The target is the UBC core domain of ubiquitin-conjugating enzyme E2-24 kDa from Drosophila melanogaster.

Target sequence: TSAKRIQKELAEITLDPPPNCSAGPKGDNLYEWVSTILGPPGSVYEGGVFFLDIHFSPEYPFKPPKVTFRTRIYHCNINSQGVICLDILKDNWSPALTISKVLLSICSLLTDCNPADPLVGSIATQYLQNREEHDRIARLWTKRYAT

Starting minibinder sequence: PSAEERQLLAFIAIMEHFEARFARIAAGLEDDDDEDEDEVGGLDPEERKGFSVTKADIYFGFPAMAGQAEAIIRRYPEIPAARELAALIRRIRQ

The two are predicted to dock like this:
């Protein structure tokens, strides 16, 4: 069942969390989790602690979890509503994937964004054409919203 | 540093963040509805709008994250960072 799978994943992530990540249920609702991701070292997000919401549907693991940022972040693949453009959360989801692997993929996305397939076109254009200004704003947002 | 030590240091950073958040809440400096209209963002005005972390996110997040931190402490009690992390969690719970 979805509940048994989610409980198994909770036990596994508690014993062996992905680097720089933590995740677990909000109170007594197994289907709603909070997560924190530490901004990857060397990235413009370094020093920030980013909160995410995770929602598992009753069809989990046959449907992907819904994962969104709660902390504002300046990133071409994450919009102002916290929506994350990541293929494993959509068309490339597989029941073999776990929330740990999803969090690792999000950390990778923070380390190396994908400006060729952006969610926020203006940020992607800035990343490609004026990297110094992009990085200045991203660090400013990290300081303001994630510390 | 070893992989185990890096993991403990990451949890220390996460817990220090919660400590700072609780301190700001206690001082009345945290506002659930704060909008930063002076923020320099992207070229699209909608990029300046968005969700922010609420007091509820902090209050629910801390027990969840502390539980996982305590599990890691129990796995690597010999690493000095584990003692630091345990002391930090106790301080926050006060």
């Amino acid at each position: 069942t979805s509940a048994k799978r989610i409980q198994k994943e909770l036990a596994e992530i508690t014993l062996d969390p992905p680097p720089n990540c933590s995740a677990g249920p909000k109170g007594d609702n197994l289907y709603e989790w909070v997560s924190t991701i530490l901004g990857p070292p060397g990235s413009v997000y370094e020093g920030g602690v980013f909160f995410l919401d995770i929602h598992f549907s009753p069809e989990y693991p046959f449907k992907p979890p819904k994962v969104t940022f709660r902390t504002r972040i300046y990133h071409c693949n994450i919009n102002s509503q916290g929506v994350i453009c990541l293929d494993i959360l959509k068309d490339n989801w597989s029941p073999a994937l776990t929330i740990s692997k999803v969090l690792l993929s999000i950390c990778s996305l923070l380390t190396d964004c994908n400006p060729a397939d952006p969610l926020v076109g203006s940020i992607a254009t800035q990343y490609l054409q004026n990297r110094e200004e992009h990085d200045r704003i991203a660090r400013l947002w990290t300081k303001r919203y994630a510390t | 540093p070893s992989a185990e030590e890096r993991q403990l240091l990451a949890f220390i950073a996460i817990m220090e963040h919660f400590e700072a958040r609780f301190a700001r809440i206690a001082a009345g400096l945290e506002d659930d509805d704060d909008e930063d209209e002076d923020e320099v963002g992207g070229l699209d005005p909608e990029e300046r709008k968005g969700f922010s972390v609420t007091k509820a996110d902090i209050y629910f997040g801390f027990p969840a994250m502390a539980g996982q931190a305590e599990a890691i402490i129990r796995r690597y009690p010999e690493i000095p960072a584990a003692r630091e992390l345990a002391a930090l969690i106790r301080r926050i719970r006060q």

Every structure and outcome here is a computed prediction, not a laboratory measurement.

Does changing the binder's glutamate 39 to leucine reduce its hold on the target?

Prediction: Yes, the hold is greatly reduced. In the starting design, this loop glutamate forms a salt bridge with target Arg144. Leucine has no charge to offer, which may be why the binder finds no reliable placement. The starting design remains the current lead.

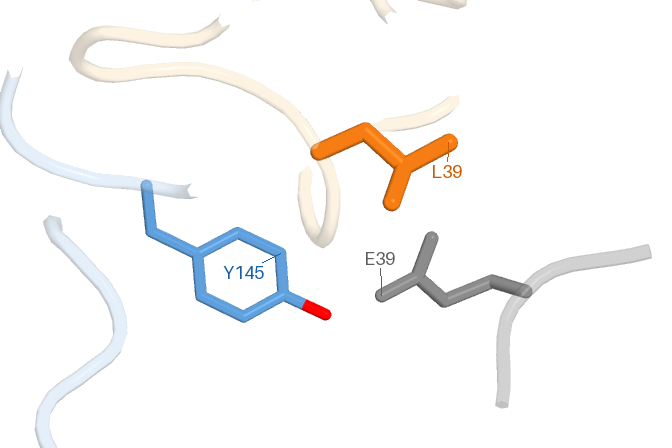
Glutamate 39 to leucine near target Tyr145, with the old binder overlaid on the new pose, the old side chain gray, the new one orange and the target blue. The close-ups each come from a single predicted structure, whose polar contacts are dashed; the discussion ignores those that don't recur across predictions.

Are the binder mutations arginine 48 to tyrosine, phenylalanine 51 to asparagine and glycine 61 to valine bad news for binding?

Prediction: Yes, they are bad news, and the lead stands. In the loop, Tyr48 adds packing against target Arg72, Ser80 and Trp141, while Asn51 trades packing on target Arg70 for hydrogen bonds. Val61, in helix 2, reaches target Val34 and Phe51. Losses elsewhere, including binder Asp36's salt bridge to target Arg144, may outweigh these gains.

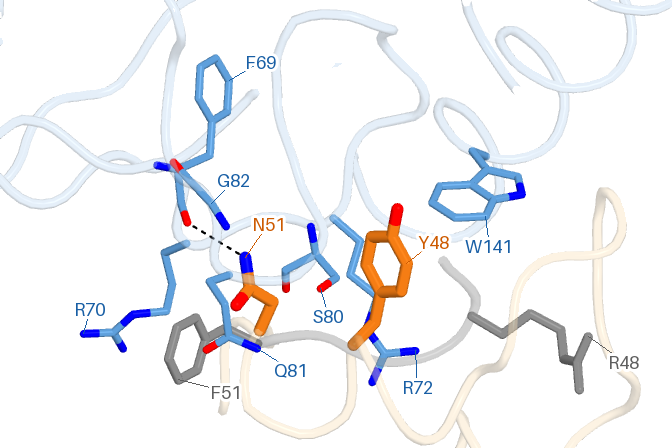
Phenylalanine 51 to asparagine and arginine 48 to tyrosine, with target Phe69, Arg72, Gln81 and Trp141.

Do histidine 17 to tyrosine, methionine 65 to glutamine and glutamine 68 to leucine affect how the binder binds?

Prediction: They seem to: binding weakens sharply, and none is kept. In the lead, His17 of helix 1 rests on target Val49, Phe51 and Thr147. On helix 2, Met65 covers target Ser22, Ala23, Val34 and Thr36, and Gln68 hydrogen-bonds to target Thr14, Ser22 and Ala23. The candidate has no dependable pose, and no single mutation can be blamed.

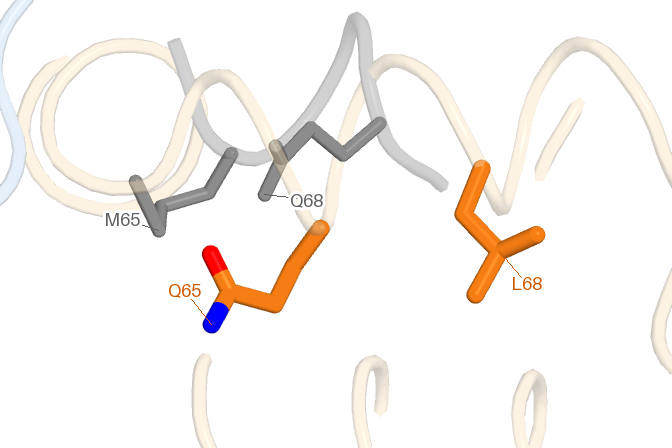
Methionine 65 to glutamine and glutamine 68 to leucine, with the old binder overlaid on the new pose.

Does methionine 65 to glutamate loosen the binder's hold?

Prediction: Yes, severely, so methionine stays. Its packing against the target's strands gives way to no convincing bound arrangement at all. A likely reason is the cost of burying a charge against the partly nonpolar patch around target Val34.

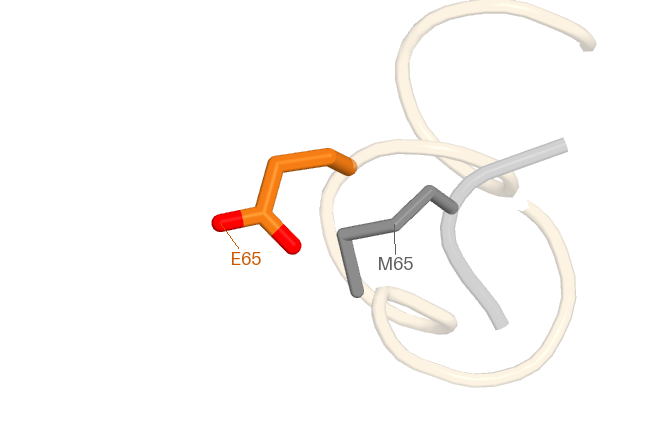
Methionine 65 to glutamate, with the old binder overlaid on the new pose.

Is it bad news to change the binder's valine 40 to tyrosine, glutamate 47 to aspartate and glutamine 68 to histidine?

Prediction: Yes, very bad news, and the lead is unchanged. Tyr40 lies against target Arg136 and Leu140, without valine's backbone hydrogen bond to Trp141. The shorter Asp47 loses a backbone bond to target Arg72 and packing on Val120. His68 keeps hydrogen bonds to target Thr14 and Ala23, but not Ser22. A less well anchored loop may contribute.

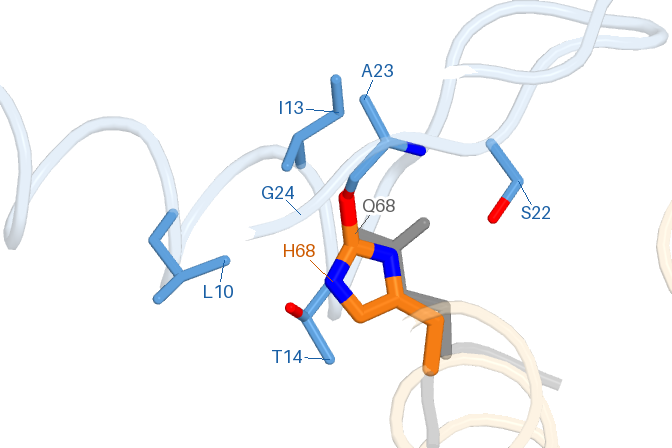
Glutamine 68 to histidine, with target Thr14, Ser22 and Ala23.

Do the binder mutations phenylalanine 51 to valine, alanine 64 to valine and glutamine 68 to leucine affect binding?

Prediction: They seem to: binding improves, and this candidate becomes the current lead. Val51 retains packing on target Arg70 and Gln81 and adds a backbone-to-backbone hydrogen bond with Ser80. On helix 2, Val64 reaches target Val34 as well as Gly24, while Leu68 rests on target Thr14 and Ala23 without glutamine's hydrogen bonds. Nonpolar packing may suit this face, though the credit belongs to the set.

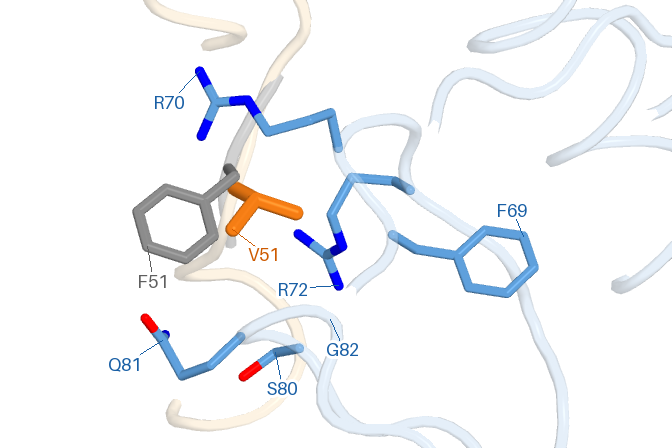
Phenylalanine 51 to valine, with target Arg70, Ser80 and Gln81.

Does valine 40 to tyrosine, by itself, reduce the binder's hold?

Prediction: No, the hold is about the same, and the lead stays. Val40 sits against target Trp141 and Arg144, whereas Tyr40 finds no lasting partner. New loop contacts, including a salt bridge from binder Asp38 to target Arg144, may compensate.

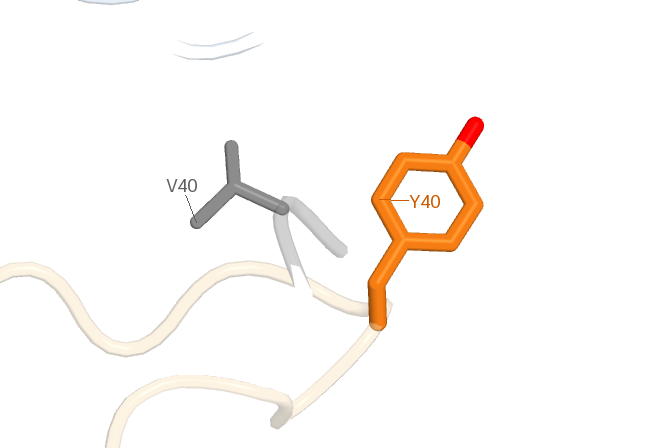
Valine 40 to tyrosine, with the old binder overlaid on the new pose.

Is glutamate 37 to aspartate bad news for the binder?

Prediction: No, neither good nor bad, and it is not adopted. The shorter loop side chain loses a salt bridge with target Arg72 and only grazes Tyr145. That bridge appears dispensable, perhaps because neighbouring loop residues find other contacts.

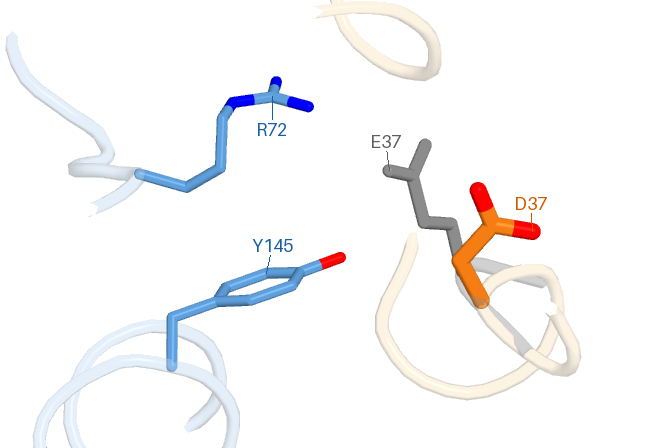
Glutamate 37 to aspartate, with target Arg72 and Tyr145.

Do aspartate 36 to tryptophan, aspartate 44 to threonine and methionine 65 to serine alter how the binder binds?

Prediction: They seem to: binding weakens greatly, and the candidate is set aside. In the lead's loop, Asp36 pairs with target Arg144 and Asp44 has no stable partner, while Met65 lies across the target's strands. No trustworthy pose emerges after the mutations. Serine may be too small and polar to replace methionine, but its effect is not isolated.

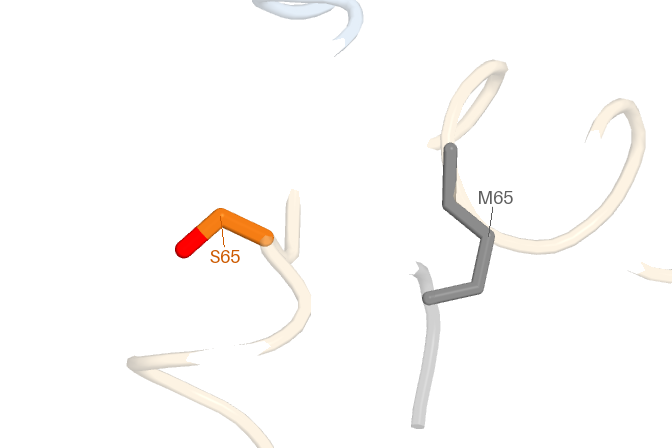
Methionine 65 to serine, with the old binder overlaid on the new pose.

Do valine 40 to tryptophan, serine 52 to aspartate and alanine 71 to serine weaken the binder's grip?

Prediction: No, the grip is essentially unaffected, and the lead stands. Trp40 keeps contact with target Trp141 but not Arg144. In the same loop, Asp52 exchanges a backbone hydrogen bond to target Arg70 for packing on Arg72 and Tyr145. Position 71, on helix 2, only brushes target Thr14 either way. The exchanges appear to balance.

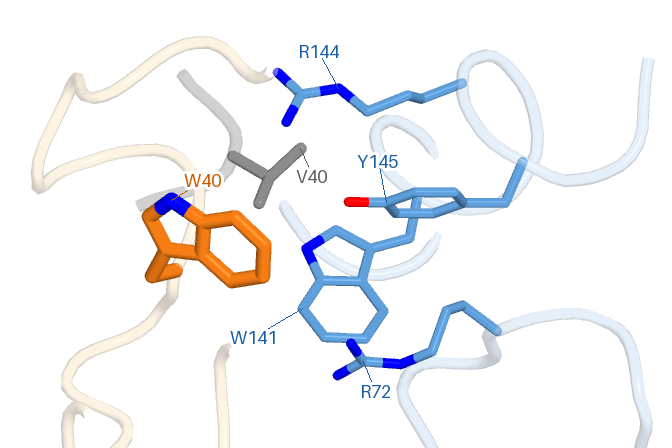
Valine 40 to tryptophan, overlaid on the new pose, with target Trp141, Arg144 and Tyr145.

Is changing the binder's glutamine 7 to lysine bad news?

Prediction: No, it is slightly good news, and Lys7 joins the current lead. This helix 1 position still touches target Pro17, and its hydrogen bond to target Asp16 becomes a salt bridge. Charge pairing plausibly explains the gain, perhaps tempered by losses elsewhere, such as binder Asp36's bridge to target Arg144.

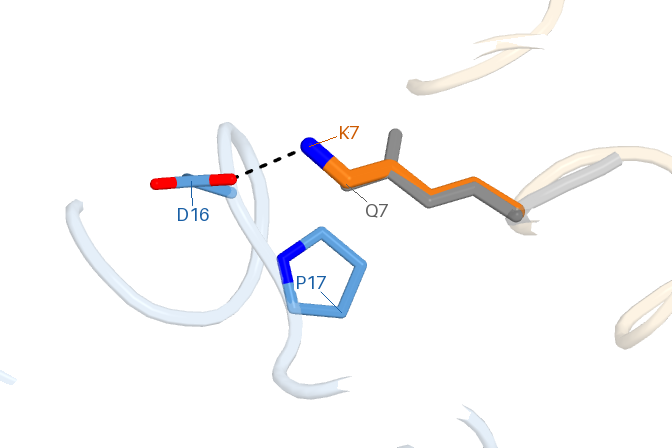
Glutamine 7 to lysine, with target Asp16 and Pro17.

Do aspartate 31 to proline, aspartate 38 to glutamate and glutamate 39 to leucine, all in the binder's loop, affect binding?

Prediction: They seem to: binding is far weaker, so the lead stays. None of the original residues has a steady target contact in this lead. Pro31 still has none, Glu38 skims target Leu140 and Trp141, and Leu39 rests on that tryptophan. The whole binder shifts, however, and helix 1 loses packing on target Pro17 through Lys7, Thr36 through Ile14 and Phe51 through His17, which may explain the decline.

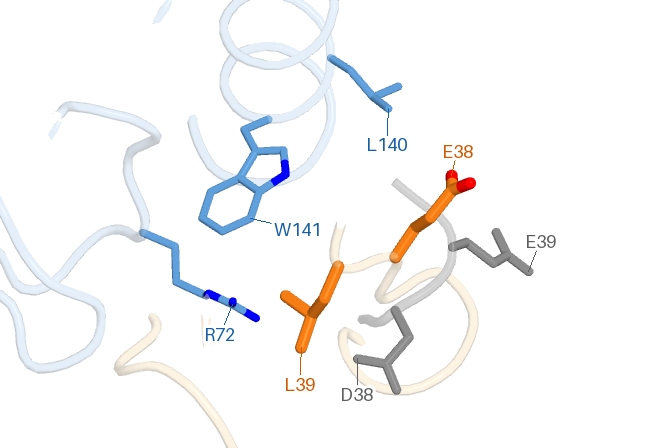
Aspartate 38 to glutamate and glutamate 39 to leucine, with target Arg72, Leu140 and Trp141.

Do lysine 7 to proline, histidine 17 to tyrosine and valine 40 to tyrosine reduce the binder's hold?

Prediction: No, the hold is much the same, and none is carried forward. Pro7 gives up the salt bridge to target Asp16. Tyr17 keeps histidine's partners and adds target Ala146, suggesting room for a larger ring. Tyr40 stays on target Trp141 and hydrogen-bonds to Tyr145. These gains may offset the loss.

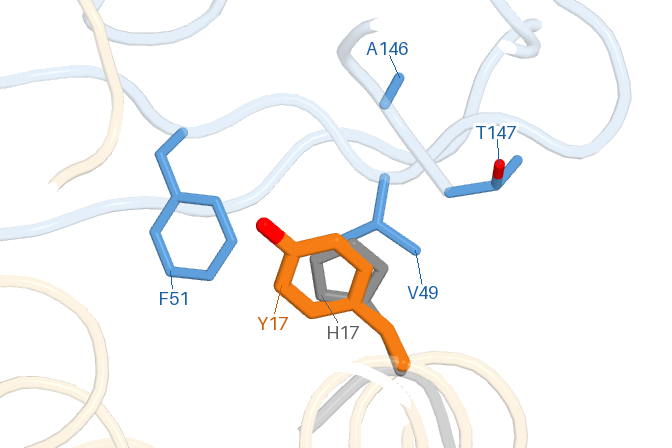
Histidine 17 to tyrosine, with target Val49, Phe51, Ala146 and Thr147.

Are lysine 7 to methionine, valine 51 to arginine and isoleucine 72 to leucine bad news for the binder?

Prediction: Yes, they are bad news, and the lead is retained. Met7 touches target Pro17 but cannot pair with Asp16. Arg51 loses the backbone bond to target Ser80 and brings a positive charge near target Arg70, where repulsion is likely. On helix 2, Leu72 loses isoleucine's contact with target Pro17. Any of these could contribute.

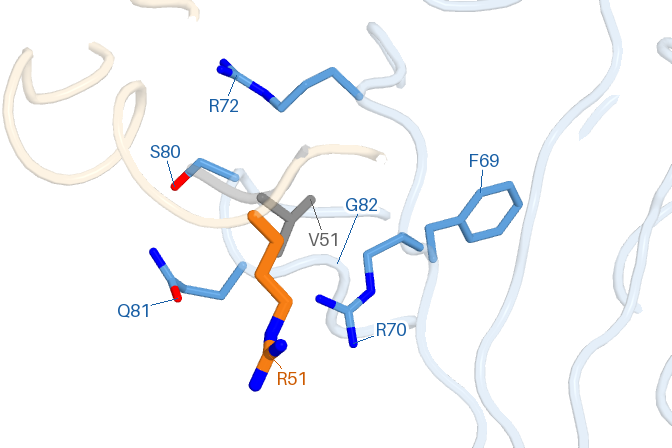
Valine 51 to arginine, with target Arg70, Ser80 and Gln81.

Do aspartate 38 to glutamate, glutamate 39 to leucine and phenylalanine 60 to glutamate affect how the binder binds?

Prediction: They seem to: binding improves, and this candidate becomes the current lead. None of the replaced residues engages the target steadily. Now Glu38 forms a salt bridge with target Arg136 and touches Leu140. Leu39 nestles against target Leu140, Trp141 and Arg144, with a backbone hydrogen bond to Trp141, and Glu60 on helix 2 meets target Lys26. Since Leu39 also appears in candidates that fare far worse, even alongside Glu38, its value seems to depend on the surrounding sequence.

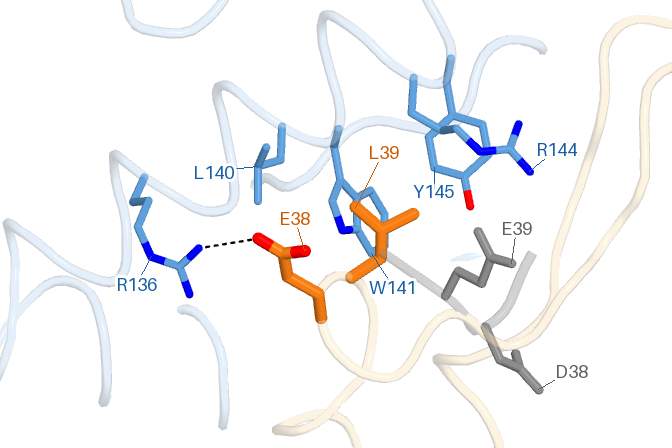
Glutamate 39 to leucine and aspartate 38 to glutamate, overlaid on the new pose, with target Arg136, Leu140, Trp141 and Arg144.

This candidate is the best overall, with a confidently modelled interface and predicted binding far better than the start's. It carries Lys7, Glu38, Leu39, Val51, Glu60, Val64 and Leu68.

Final sequence: PSAEERKLLAFIAIMEHFEARFARIAAGLEDDDDEDEELVGGLDPEERKGVSVTKADIYEGFPVMAGLAEAIIRRYPEIPAARELAALIRRIRQ

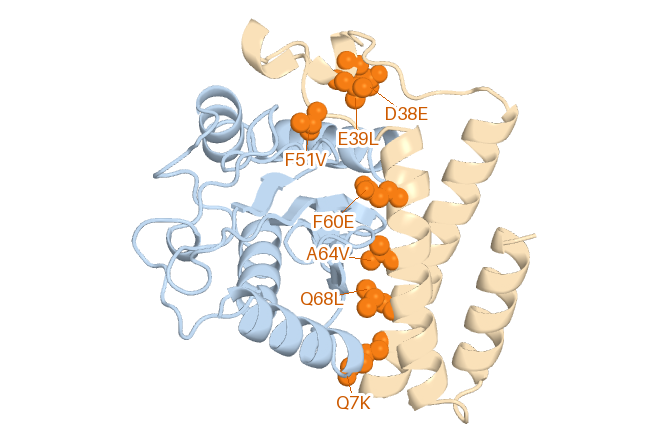
The final complex, with the target pale blue, the binder pale orange and side chains that differ from the start as orange spheres.

What, then, does this target want from a binder? The predictions favor a nonpolar face on helix 2, with Val64, Met65 and Leu68 covering the target from Thr14 across to Val34 and Thr36, and Ile72 on target Pro17. On helix 1, they accept a histidine or tyrosine ring at position 17 against target Val49 and Phe51, and slightly prefer lysine at 7 beside target Asp16.

In the loop, they favor a compact residue at 51 and backbone hydrogen bonds to target Arg70, Arg72 and Ser80. Glutamate at 38 and leucine at 39 suit the target helix bearing Arg136 and Trp141, but help only in the candidate that also has Glu60. Binder positions 37 and 40 appear more forgiving.

The predictions argue against a positive charge facing target Arg70, and against loop mutations that shift helix 1 from its contacts. Above all, they disfavor a polar or charged residue in place of the binder's Met65, since every candidate with one is predicted to bind far worse.